Engineer: The target is a DinB-like domain-containing protein from Leptonema illini. The site spans helices and loops, and the binder is a 79-residue minibinder.

Target: MTEYDPFPAGRYTKPDILTVQTVKTAAQRLAEFPAILRDVTQPLSDEQWKTKTLPGVWTVQQIVHHLADSHMNGMIRTKMALTEENPTIKPYDEGRWALLPDIDLPVSVSLELLDGIHRKWSHLFLHLDETQLNRTYYHPGDRATVSVAEQLFMYVHHGDHHLGFIKQLINAKSW

Starting binder: MDEDYEDYSDDELIEIFAELMEERHGVSPENIENVFDYEEYYEFVVFVVRLMLERYGDELTPDEIMEEAAEQVYFYFFL

Predicted starting complex, target first:
Amino acid sequence: MTEYDPFPAGRYTKPDILTVQTVKTAAQRLAEFPAILRDVTQPLSDEQWKTKTLPGVWTVQQIVHHLADSHMNGMIRTKMALTEENPTIKPYDEGRWALLPDIDLPVSVSLELLDGIHRKWSHLFLHLDETQLNRTYYHPGDRATVSVAEQLFMYVHHGDHHLGFIKQLINAKSW
Amino acid sequence: MDEDYEDYSDDELIEIFAELMEERHGVSPENIENVFDYEEYYEFVVFVVRLMLERYGDELTPDEIMEEAAEQVYFYFFL
């Protein structure tokens, strides 16, 4: 499908310079994300929820449940980095989680979970100083050390990326 | 420079990509086959790689494009 854009929110690139101000701006984007996702997805019918997005790997329903699972893990990792010295986080198996039976629940369950997660998570980021923002965790899947500040930008983009695919599907289907 | 990957078949690109995903992120072909419709996943992988070769070939080397594609797909599905 060459007419669809695989980067509807642009490519993720690691920010060169992270300041308290740029973090605060990103944290506000994180706070706003669940409402935006709800406005786009809540009106969809059951059939529309079960429609695969481009690239055809996950349905809209699977994406929304994945976002809740992913960002729950993300907030846990933020807290581990803030309370431990460069802890090794446990990667989770995103694809296998997306096949568990809770994916059959109404999408509203994960939208409500995201409300709580992003409210706590954004509040956390908004109250960190520069030293806390420079704390890290180690991701063995990435074989990389990730700062708390970088993590915020990664997850803001992650949300925008998935939302972009959902919006592309809605436009392509004229929903 | 385009010849590094321009003449590669889809299967050759998939093999290189899968090696990078395993090397950089620990994501094996078995992980993919157990979890996703692997044809759809790898169709998306090829689509991303070829689009990036077309779109970013003036900025990045073919090896850099393949590495970036692995990062973006990992970010999309495994973050």

Analyst: Every structure and outcome here is computed, with effects drawn from comparing predicted interfaces rather than from measurement.

Engineer: Binder V35, in helix 2, rests against target G95 and R96, and F75, in helix 4, against target Y12, M154, H157 and H158. How does V35K+F75S compare with the starting parent?

Analyst: It is predicted to bind far worse, with no reliable placement. Lysine may repel target R96 and serine may leave a cavity, but their effects aren't separated.

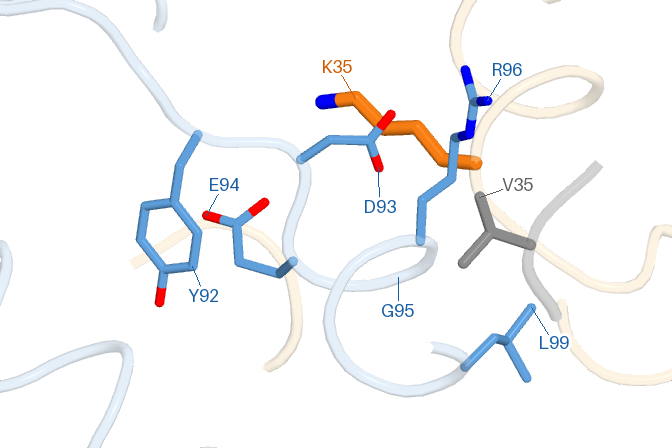
V35K near target G95 and R96, with the old side chain gray, the new one orange and target residues blue. The close-ups each come from a single predicted structure, whose polar contacts are dashed; the description keeps to bonds found in a majority of the models.

Engineer: Binder H25, in helix 1, grazes target G141 and D142, while F47, in helix 3, meets target M1, T2, Y4 and P6. Would H25Y+F47Y bind less well?

Analyst: No, about as well in the prediction, so the parent stays. Y25 remains peripheral, and Y47 touches target M1 and Y4, hydrogen-bonding to the latter's backbone. That bond may offset lost packing.

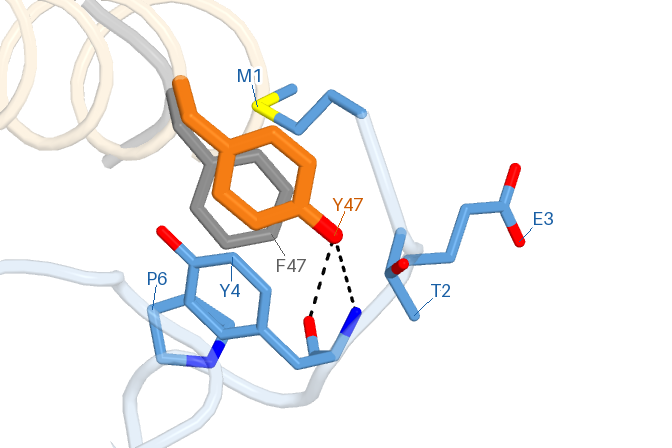
F47Y beside target M1, Y4 and P6.

Engineer: F75G removes the ring lying against target Y12, M154, H157 and H158. Keep or toss?

Analyst: Toss; predicted binding falls sharply, and no convincing complex forms. Glycine probably empties that pocket and may also loosen helix 4.

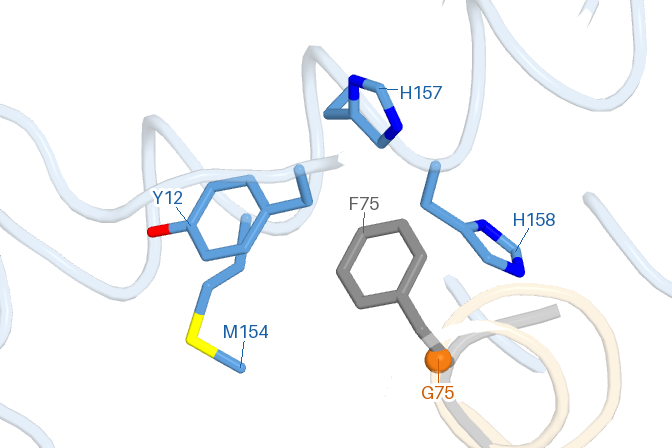
F75G among target Y12, M154, H157 and H158.

Engineer: Binder Y56, in helix 3, leans on target R11. How does binding compare after Y56W?

Analyst: It is modelled as comparable, and the swap is dropped. W56 only brushes target F7, while binder E40 gains contact with target V57. The larger ring seems to add little.

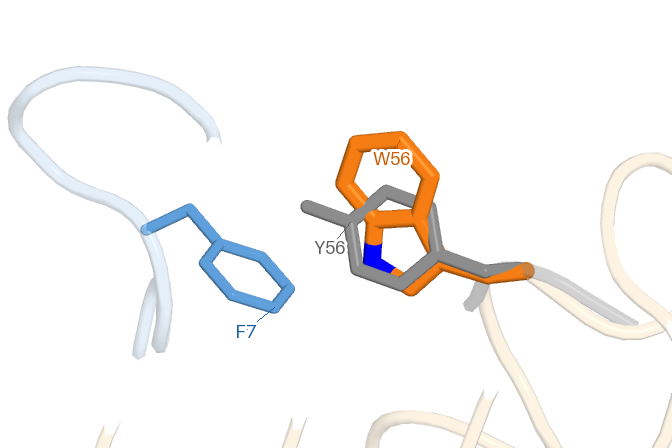
Y56W near target F7, with the old binder overlaid on the new pose.

Engineer: Binder R55, in helix 3, forms a salt bridge with target D5. Y74, in helix 4, touches and hydrogen-bonds to target D142. Would R55P+Y74V weaken binding?

Analyst: Yes, greatly, by prediction, leaving no dependable pose. Neither new side chain can make those polar bonds, and proline may disrupt the helix, so either could be responsible.

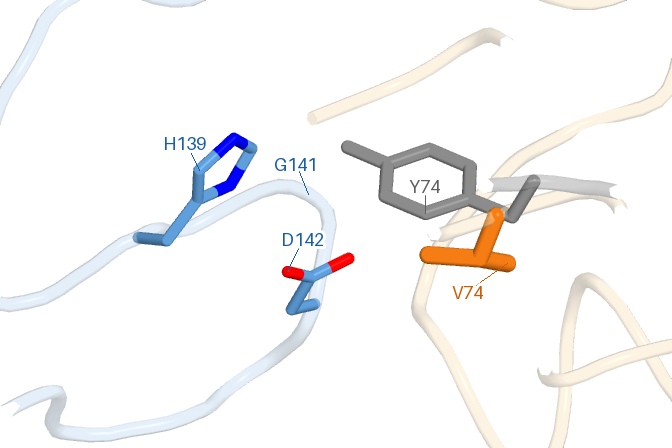
Y74V near target H139, G141 and D142.

Engineer: Binder N34, in helix 2, skims target R96. Q72, in helix 4, contacts target F7 and R11 and hydrogen-bonds to the Y12 backbone. Keep or toss N34E+Q72S?

Analyst: Either; computed binding is about level, so the parent stays. E34 still skims R96. S72 touches target P6 and F7 and hydrogen-bonds to the P6 backbone and, through its own backbone, to H161. Binder L79 gains a bond to target Y155, while Y76 loses packing against H161. These changes may cancel.

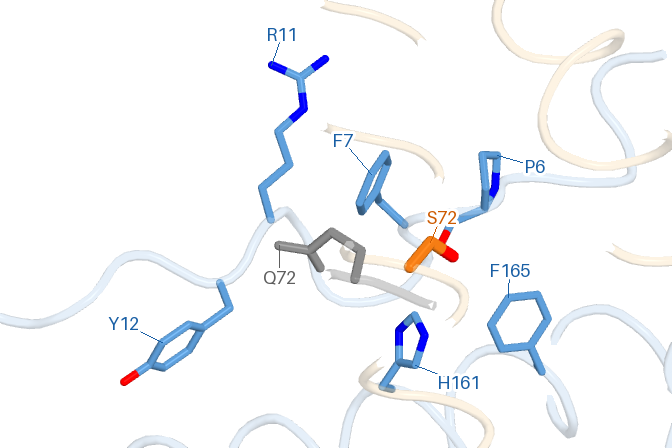
Q72S among target P6, F7, R11, Y12 and H161.

Engineer: Binder Y76, in helix 4, sits against target H161, H162 and F165, its backbone hydrogen-bonded to H162. How does Y76H compare with the parent?

Analyst: It is predicted to bind better and becomes the parent. H76 retains those contacts and adds a hydrogen bond to target H161. A compact ring with polar nitrogens probably suits this histidine-rich patch.

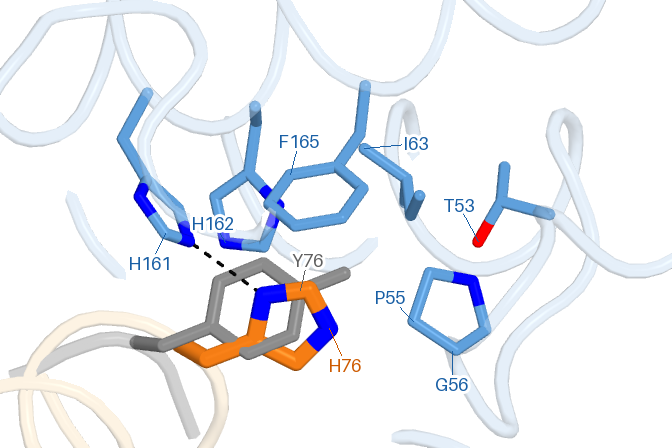
Y76H beside target H161, H162 and F165.

Engineer: Binder Y74 both touches and hydrogen-bonds to target D142. Would Y74F bind less well?

Analyst: Yes, it is expected to. F74 still touches D142, but the bond is gone, as are binder H25's bond to D142 and binder F36's contact with target G95. The carboxylate likely favors a hydroxyl partner.

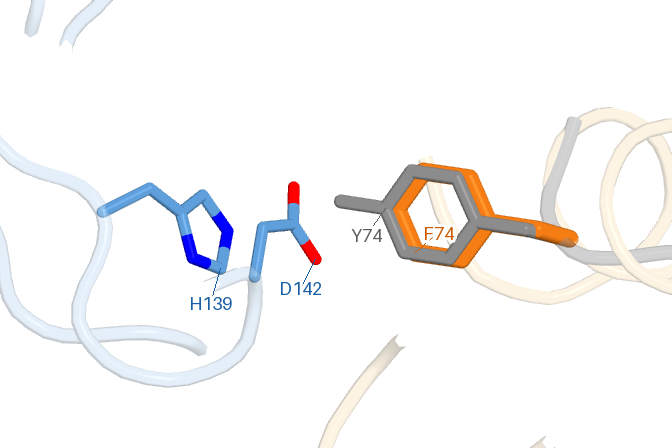
Y74F beside target H139 and D142.

Engineer: Binder F77, in helix 4, lies against target V57 and W58. F77N: keep or toss?

Analyst: Toss; modelled binding is far worse, with no settled placement. Small, polar asparagine is probably a poor match for that hydrophobic surface.

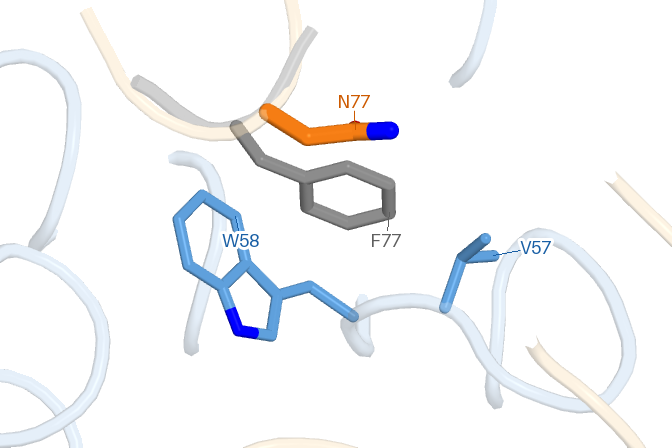
F77N near target V57 and W58.

Engineer: How does F77L compare, replacing the same ring against target V57 and W58?

Analyst: It too is predicted to bind far worse, without a trustworthy pose. In this parent, hydrophobicity alone seems insufficient, and the ring's size or shape may matter.

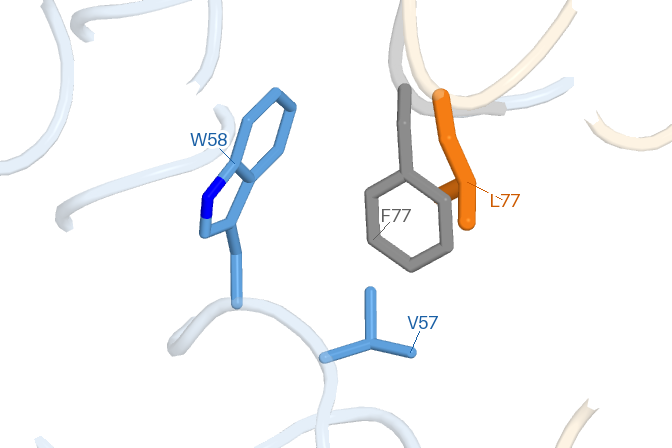
F77L near target V57 and W58.

Engineer: Binder F78, in the terminal loop, rests on target E94. Would F78L bind less well?

Analyst: No, the prediction is better, so it joins Y76H in the parent. L78 hardly reaches E94, and binder M52 gains contact with target P6. The contacts don't clearly explain the improvement.

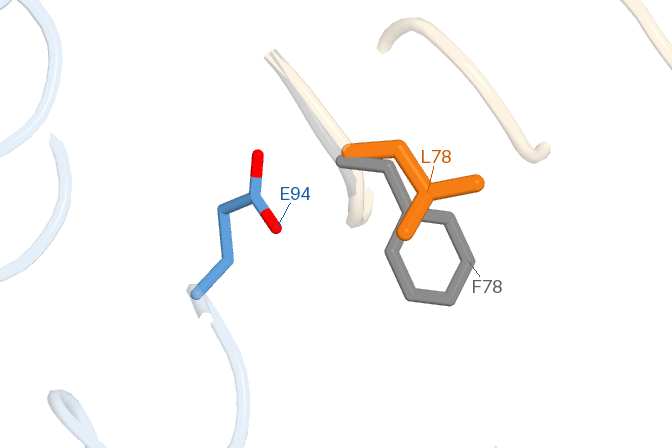
F78L beside target E94.

Engineer: The binder's last residue, L79, nestles against target M154, Y155 and H158, with its backbone hydrogen-bonded to target S70 and Y92. Keep or toss L79V?

Analyst: Toss; computed binding drops steeply, and the placement becomes uncertain. Valine is shorter and branches nearer the backbone, so it may be unable to fill the pocket while preserving those bonds.

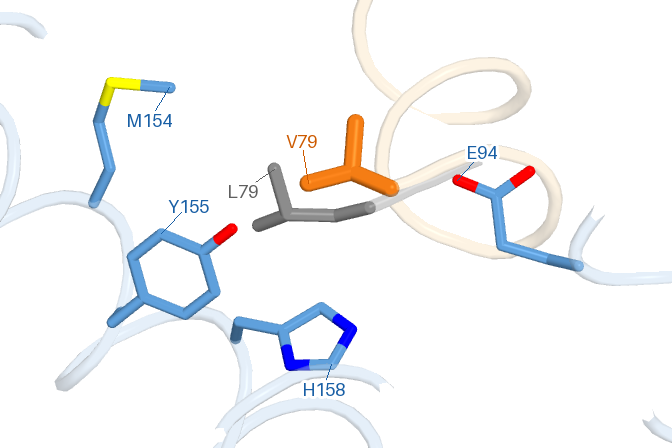
L79V among target M154, Y155 and H158.

Engineer: Binder F47 now contacts target Y4 and P55, while L78 grazes target E94. Where does F47P+L78Q stand against the parent?

Analyst: Far below it in predicted binding, with no reliable complex. Proline could distort helix 3, though a contribution from glutamine can't be excluded.

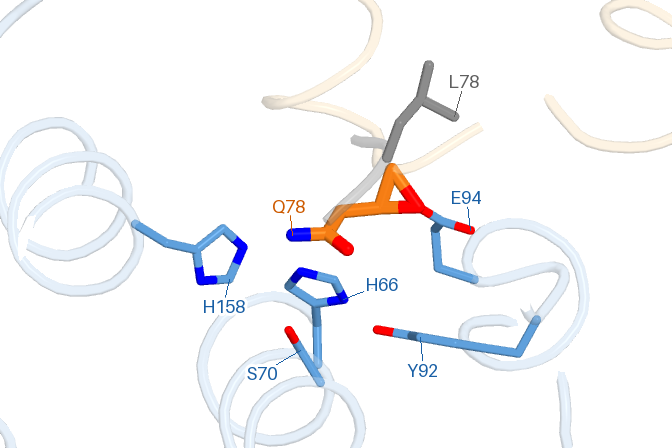
L78Q near target H66, S70, Y92, E94 and H158.

Engineer: Binder Y41, in helix 3, brushes target V57. Q72 now touches target F7 and H161 and hydrogen-bonds to the P6 backbone. Would Y41I+Q72Y bind less well?

Analyst: Yes, far less well in the prediction, and no clear pose emerges. Since serine was tolerated at 72 in an earlier pair, tyrosine may be too bulky, but Y41I could also be at fault.

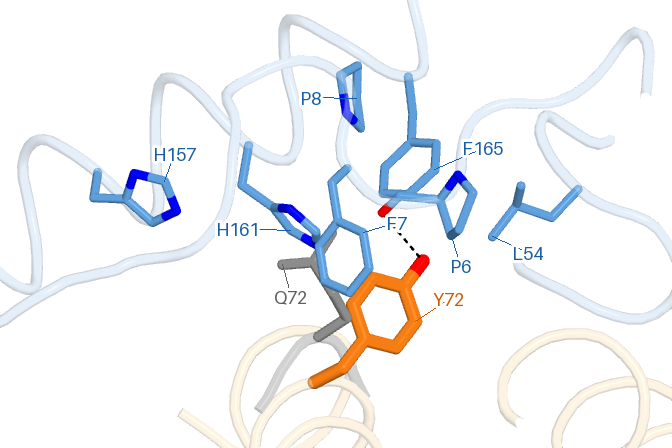
Q72Y among target P6, F7, H157 and H161.

Engineer: Binder N31, in helix 2, has no consistent target contact, and F77 lies against target V57 and W58. N31R+F77L: keep or toss?

Analyst: Keep; predicted binding improves greatly, making this the parent. R31 forms salt bridges with target E94 and D142 and touches G141, while L77 holds on to W58. Binder E22 pairs with target R143, S28 makes a backbone hydrogen bond with target G141, and Y38 meets target L99. Binder H25 loses its bond to D142, and F36 leaves V57 and W58.

F77L alone was very damaging, so arginine's bridging of acidic residues may shift the binder enough to accommodate leucine. However, N31R never appears alone, and this parent also carries F78L.

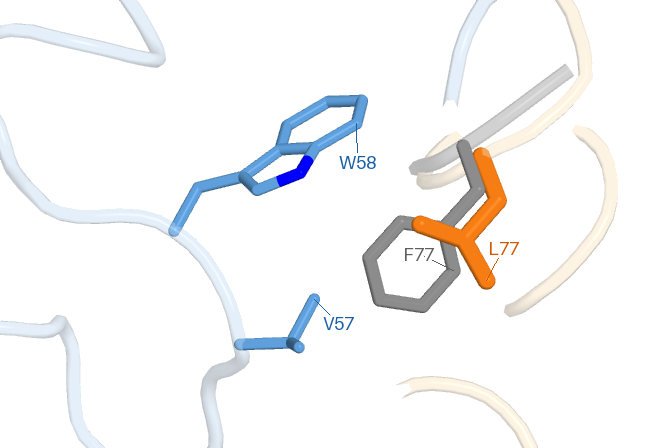
F77L, from N31R+F77L, beside target V57 and W58.

Engineer: Which design is best overall?

Analyst: The one carrying N31R+Y76H+F77L+F78L, predicted to bind far better than the start, with a confidently modelled interface.

Final binder: MDEDYEDYSDDELIEIFAELMEERHGVSPERIENVFDYEEYYEFVVFVVRLMLERYGDELTPDEIMEEAAEQVYFHLLL

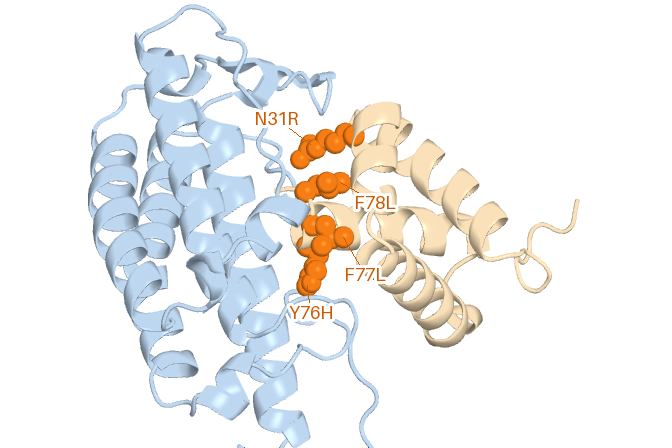
The final complex, with the target pale blue, the binder pale orange and side chains changed from the start as orange spheres.

Engineer: What does this target want from a binder?

Analyst: The predictions favor an interface built on helix 4 and the tail. That means phenylalanine at binder 75 and leucine at 79 for the pocket around target M154 and H158, histidine at 76 to bond with target H161, and tyrosine at 74 to offer target D142 a hydroxyl. They prefer leucine to phenylalanine at 78.

Binder 77 seems to need a hydrophobic side chain against target W58, with leucine favored only in the design where R31 reaches target E94 and D142.

The predictions argue against shrinking 75 or 79, removing the hydroxyl at 74, or putting asparagine at 77. Prolines in helix 3, lysine at 35 and a bulky ring at 72 also look risky, though that evidence comes only from paired swaps.